Design review of a minibinder against 2-iminobutanoate/2-iminopropanoate deaminase

The target was 2-iminobutanoate/2-iminopropanoate deaminase, with this sequence: MSSIIRKVISTTKAPAAIGPYSQAVQVDRTIYISGQVGLDPSSGQLVPGGVVEEAKQALKNLGEILKAAGCDFNNVVKTTVLLADMNDFGTVNEIYKTYFQGSLPARAAYQVAALPRGSRVEIEAIAVQGPFIKA

The starting binder was: GFFELFREVFRMLDDPENRELLVEYAELLSGFDPAMREAQMQNLRQLVEQAEDEEAKRAALRQFKNAVENYLRQQ

In silico complex, binder last:
Amino acid sequence: MSSIIRKVISTTKAPAAIGPYSQAVQVDRTIYISGQVGLDPSSGQLVPGGVVEEAKQALKNLGEILKAAGCDFNNVVKTTVLLADMNDFGTVNEIYKTYFQGSLPARAAYQVAALPRGSRVEIEAIAVQGPFIKA
Amino acid sequence: GFFELFREVFRMLDDPENRELLVEYAELLSGFDPAMREAQMQNLRQLVEQAEDEEAKRAALRQFKNAVENYLRQQ
Repeated sequence: MSSIIRKVISTTKAPAAIGPYSQAVQVDRTIYISGQVGLDPSSGQLVPGGVVEEAKQALKNLGEILKAAGCDFNNVVKTTVLLADMNDFGTVNEIYKTYFQGSLPARAAYQVAALPRGSRVEIEAIAVQGPFIKA
Repeated sequence: GFFELFREVFRMLDDPENRELLVEYAELLSGFDPAMREAQMQNLRQLVEQAEDEEAKRAALRQFKNAVENYLRQQ
């Protein structure tokens, strides 16, 4: 029985993990990435500008974690988009699609009762290190 | 435990300014329950271990200190 590689992925270019969790955990080639909210990595504060600016920052934070894992947005195979208000979905989707071009990840999107820090959006992802071979 | 993790991180730091930041960070964590304090020190340790030099370690320490300060202000 061969060993399974388990590795914590961390970067200062994404918000510090506050709580008993990691920014991401890699198991073999699969990277499980904690939900990202619109926090500025340096200040730890929610960016101003509402759901638009929060979505941009959340996706920027996700991109930095992907980079730390040796990946980019094309490696993402699954996302979960959590919304404070489902009426924001169209707006968030317009921003989301500028990051996920080409092979689109599987996705769930839904409204929740509350998000951390009063966030308007949170985006969680699963990525797989390449290279990929098309079937 | 927490104190073992604190000592491990302290030994990874050469710069007195960075050691002072670590002490300030640990003091901020006193308001957290024991499991949360331990998790926060473990999270910092992981970044300090990866850091290339004292400048990178200082960035991690400042980021974590700022994040905890902000978290505590908002409860």

All structures and outcomes below came from computational prediction, and none was confirmed by experiment.

The first candidate carried N66T in helix 4 of the binder, where Asn66 hydrogen-bonded to the backbone of target Ser42. Predicted binding was essentially unchanged, and the starting design remained the parent sequence. Thr66 rested against target Ser43 instead, a contact that may have offset the lost bond.

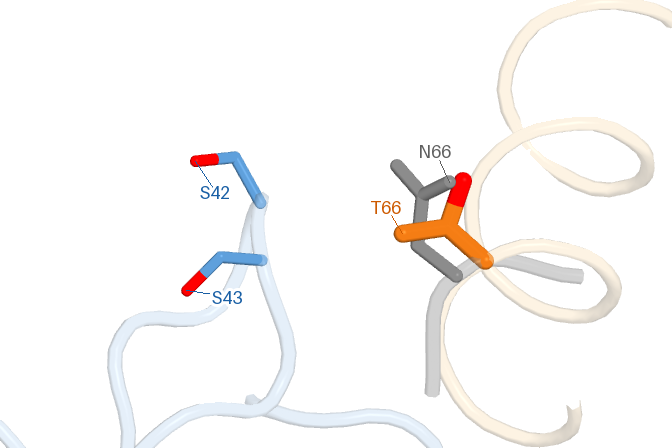
N66T is shown with the old side chain in gray, the new one in orange, and target Ser42 and Ser43 in blue. Throughout, dashed lines are the polar contacts of just the one model drawn; the text counts only contacts that most of the models share.

Q63N shortened binder Gln63 in helix 4, which hydrogen-bonded to the target backbone at Thr12, Ala14 and Pro41 and lay against Thr12 and Ala16. This candidate was inferior by the score and was dropped. Asn63 kept only the packing against target Thr12, probably for lack of reach, and the binder shifted. Its Gln50 found the backbone of target Val8, and its Gln74 met target Ser43 and Gly44, but its Leu47 left target Thr11 and Thr12, and its Phe64 left target Ala16.

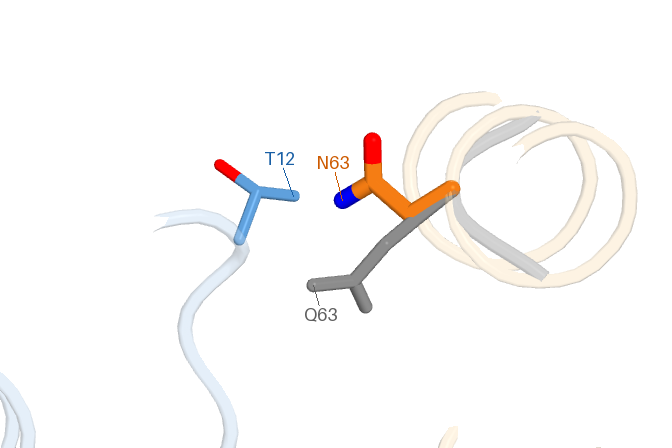
Q63N is shown beside target Thr12, with the old binder laid onto the new pose.

In helix 3, N43M replaced binder Asn43, which hydrogen-bonded to the backbone of target Ala17, Gly19 and Tyr21. The mutation was predicted to impair binding severely and was not kept. The binder could no longer be placed reliably. Methionine has no side-chain amide, so it probably could not satisfy the polar backbone groups of this target loop.

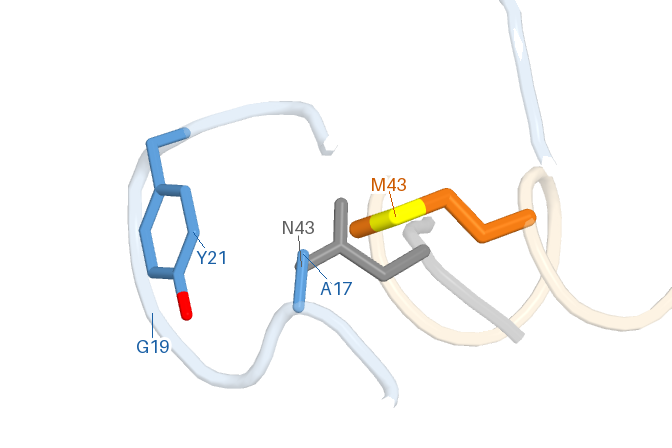
N43M is shown with target Ala17, Gly19 and Tyr21.

A67Y put an aromatic ring in helix 4 where binder Ala67 sat against target Ile18. It was expected to hurt greatly, and alanine stayed. No dependable model of the complex emerged, plausibly because a space suited to a methyl group could not hold tyrosine.

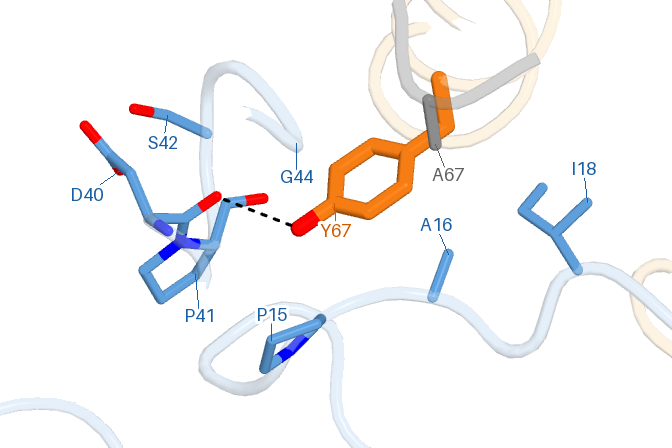
A67Y is shown among target Pro15, Ala16, Ile18, Asp40, Pro41, Ser42 and Gly44.

Q63Y exchanged the binder glutamine that bridged the target backbone at Thr12, Ala14 and Pro41. The candidate scored about level with the parent sequence, which was retained. Tyr63 still lay against target Thr12 and Ala16, and it hydrogen-bonded to target Gln23 and the backbone of Thr11, Ala14 and Ala16. Binder Gln50 reached target Val8 and binder Asn70 reached target Ser42 and Ser43, while binder Leu47 lost target Ser10 through Thr12. The gains and losses appeared to cancel.

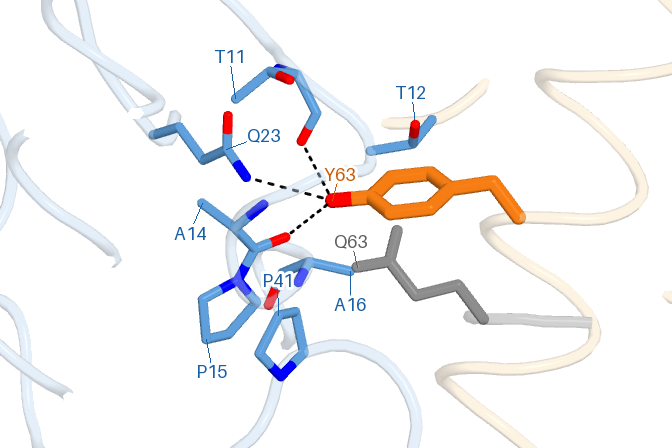
Q63Y is shown with target Thr11, Thr12, Ala14, Pro15, Ala16, Gln23 and Pro41.

N70A trimmed binder Asn70 in helix 4, which touched target Gln45 and hydrogen-bonded to target Arg117. The mutation was predicted to improve binding and entered the parent sequence. Ala70 settled against target Gly44, and binder Asn66 gained contact with target Ser43. A small, helix-favoring residue may have fitted this loop well enough to outweigh the lost hydrogen bond.

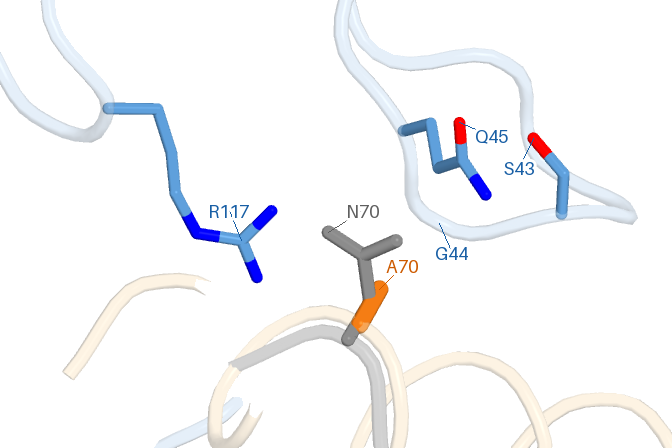
N70A is shown with target Ser43, Gly44, Gln45 and Arg117.

Q63N was then made on the N70A background, where binder Gln63 still bonded to the backbone of target Thr12, Ala14 and Pro41. By the score it was far inferior, so glutamine stayed. Asn63 held only the bond to target Pro41, while binder Leu47 lost target Thr12 and binder Asn66 lost target Ser43. The shorter side chain seemed unable to span both target loops.

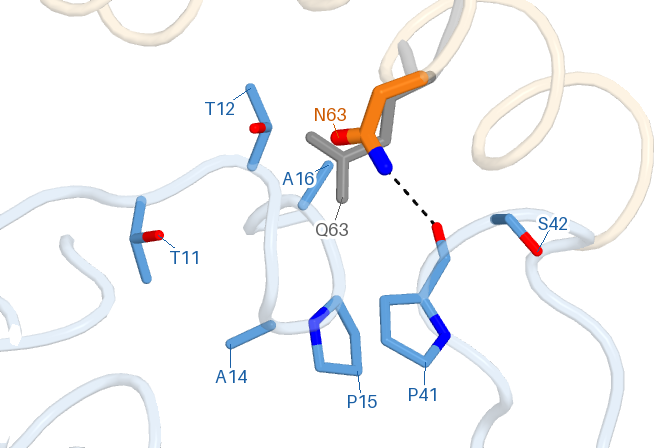
Q63N is shown with target Thr11, Thr12, Ala14, Pro15, Ala16, Pro41 and Ser42.

L47P altered helix 3 where binder Leu47 lay along target Ser10, Thr11 and Thr12. A large impairment of binding was predicted, and the candidate was discarded. Its placement on the target was uncertain. Proline lacks the backbone hydrogen that helical bonding needs, and since Q63Y had shed the same leucine contacts at no net cost, a distorted helix was the likelier cause.

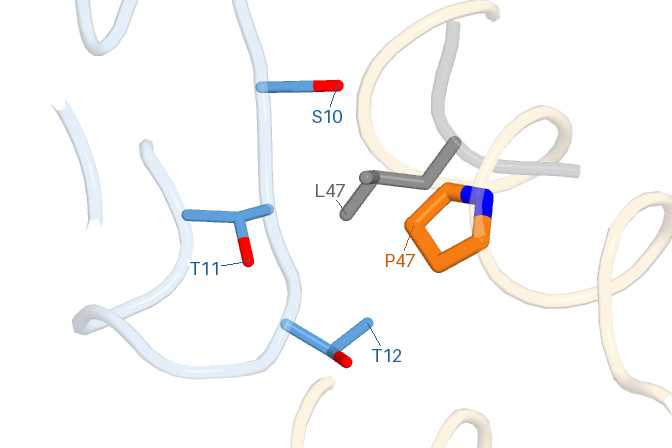
L47P is shown with target Ser10, Thr11 and Thr12.

R73Q removed the charge of binder Arg73, a helix 4 residue that only grazed target Gln45. The predicted effect was neutral, and the parent sequence kept arginine. Gln73 formed a hydrogen bond to target Gln45, but at the edge of the interface such a bond may be worth little more than one to water.

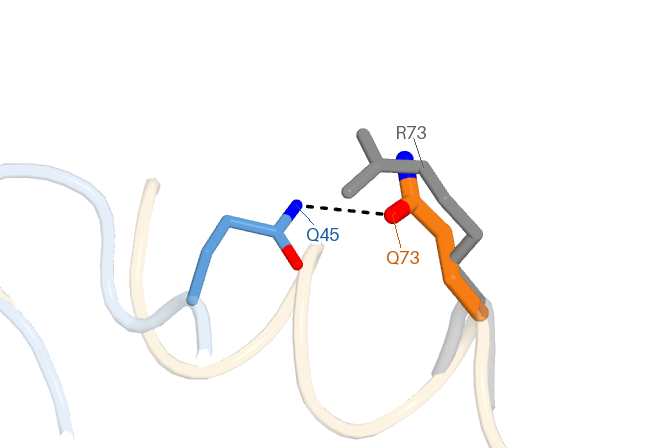
R73Q is shown with target Gln45.

A59E added an acidic side chain in helix 4, where binder Ala59 had no consistent contact with the target. This candidate was superior by the score, making A59E/N70A the parent sequence. Glu59 hydrogen-bonded to target Thr12 and packed against it. Its length probably extended the interface, and its negative charge may have suited nearby target Lys13.

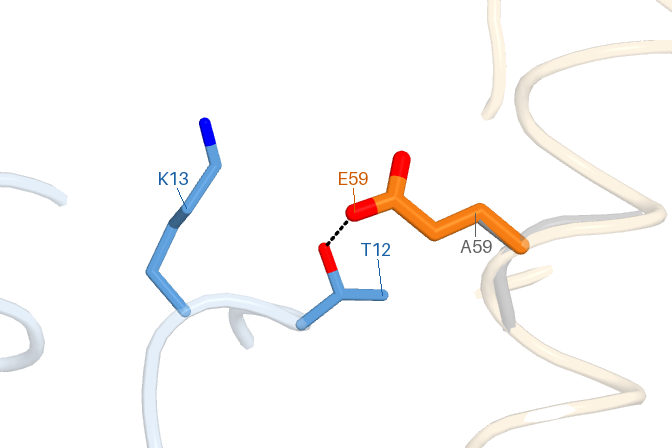
A59E is shown with target Thr12 and Lys13.

With Glu59 in place, Q63N again shortened the binder side chain linking target Thr12, Ala14 and Pro41. It was expected to hurt and was left out. Asn63 bonded only to the backbone of target Thr12. On every background, asparagine offered the same amide but kept just a fragment of the network, which pointed to length as the problem.

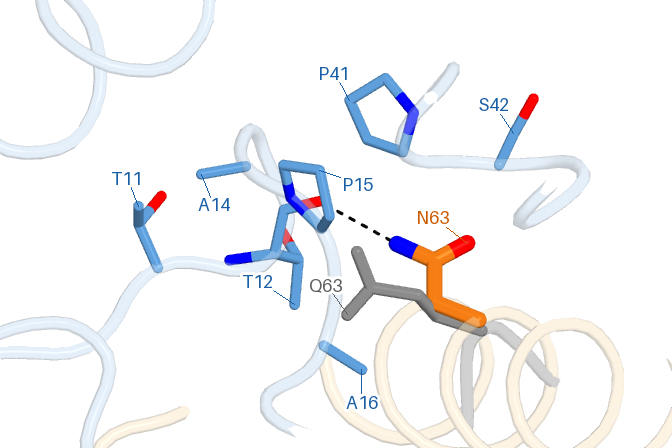
Q63N is shown amid target Thr11, Thr12, Ala14, Pro15, Ala16, Pro41 and Ser42.

Q46Y enlarged binder Gln46 in helix 3, which leaned on target Val8. Predicted binding hardly moved, and the mutation was not adopted. Tyr46 touched the same valine, while binder Asn43 lost its bond to the backbone of target Gly19. The ring found no new partner, which may explain the lack of gain.

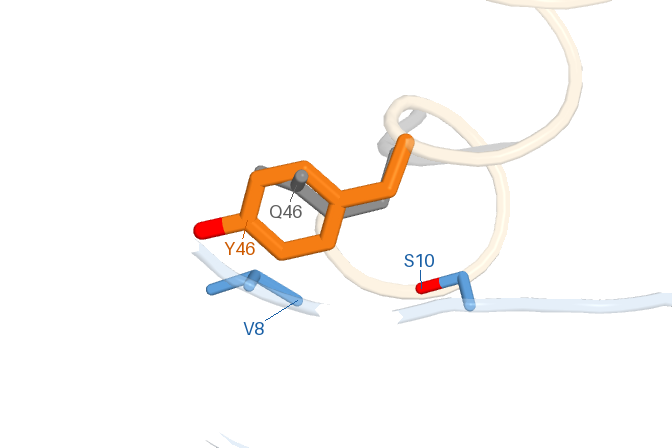
Q46Y is shown with target Val8 and Ser10.

N66L placed a hydrophobic side chain where binder Asn66 bonded to the backbone of target Ser42 and touched target Ser43. The result was far inferior by the score, and asparagine was kept. Leu66 made only glancing contact with either serine. Threonine had given up the same bond harmlessly on an earlier background, so the likely difficulty was a larger, nonpolar group that supplied neither bonding nor close packing.

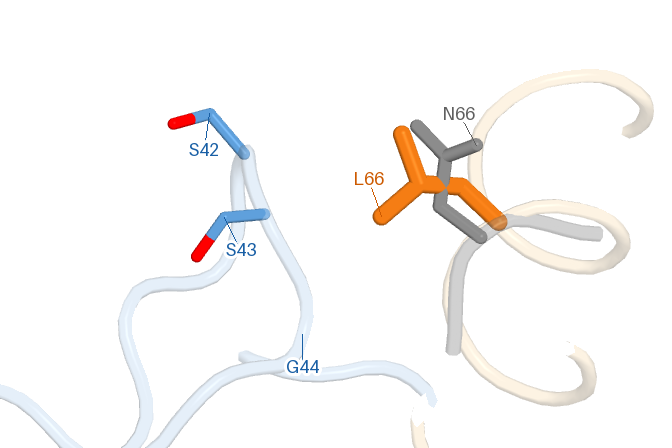
N66L is shown with target Ser42, Ser43 and Gly44.

N43Q lengthened binder Asn43, the partner of the target backbone at Ala17, Gly19 and Tyr21. It was predicted to impair binding and was set aside. Gln43 kept the bonds to Gly19 and Tyr21 but merely touched Ala17. Binder Met36 also lost its packing with target Gly19, as did binder Glu59 with target Thr12. The extra methylene probably upset a closely spaced fit.

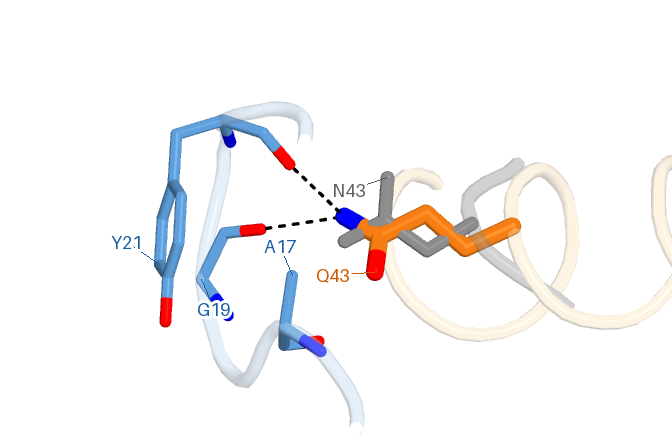
N43Q is shown with target Ala17, Gly19 and Tyr21.

Q40R brought a positive charge into helix 3, where binder Gln40 bonded to the backbone of target Ala17 and Gly19 and lay against target Ile18. This mutation was expected to hurt badly and went no further. The prediction gave no trustworthy arrangement of the complex, perhaps because a long, charged side chain could not be buried beside the isoleucine.

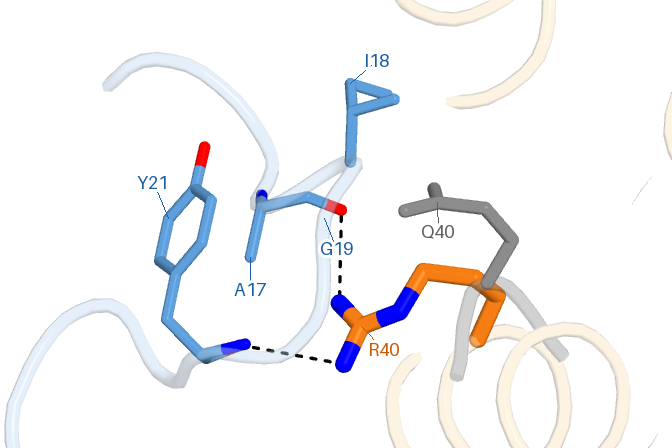
Q40R is shown with target Ala17, Ile18, Gly19 and Tyr21.

Q40S put a small polar residue in place of the same binder glutamine, which contacted target Ala17, Ile18 and Gly19. It was expected to help and joined the parent sequence. Ser40 kept only the bond to the backbone of target Gly19, but binder Phe32, Phe64 and Val68 all gained contact with target Ile18. The smaller side chain probably let these hydrophobic residues close around it.

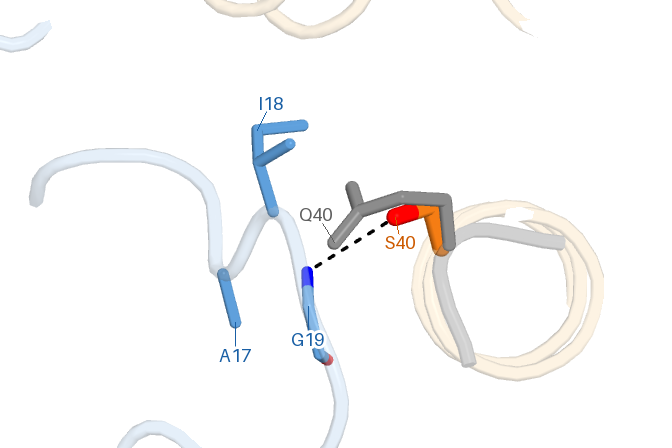
Q40S is shown with target Ala17, Ile18 and Gly19.

The best design overall was Q40S/A59E/N70A, far superior to the start by the score and with a confidently predicted interface. Its sequence was: GFFELFREVFRMLDDPENRELLVEYAELLSGFDPAMREASMQNLRQLVEQAEDEEAKREALRQFKNAVEAYLRQQ

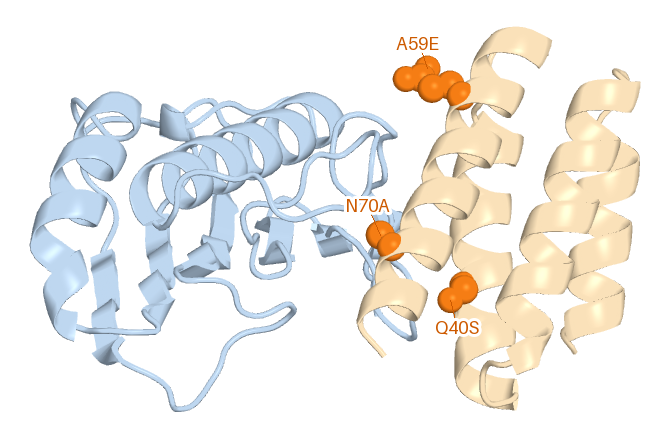
The whole final complex is shown with the target in pale blue, the binder in pale orange and the Q40S/A59E/N70A side chains as orange spheres.

Taken together, the predictions favored a binder that surrounded target Ile18 with nonpolar side chains and hydrogen-bonded to the loop backbone on either side. Binder Phe32, Met36, Phe64, Ala67 and Val68 formed that pocket, although only Ala67 among them was varied. The preferred backbone partners on the binder were a small serine at 40, asparagine at 43, and a hydrogen-bonding residue with enough reach at 63, either glutamine or, on the starting background, tyrosine. Facing target Ser42 through Gly44, the predictions favored a compact polar residue at binder position 66 and alanine at 70. Near target Thr12 they favored keeping binder Leu47 and adding Glu59, which also formed a salt bridge with target Lys13 in the final model.

The mutations tried at binder positions 46 and 73 made little predicted difference. The predictions argued against arginine at 40, longer side chains at 43, proline at 47, asparagine at 63, leucine at 66 and a bulky ring at 67.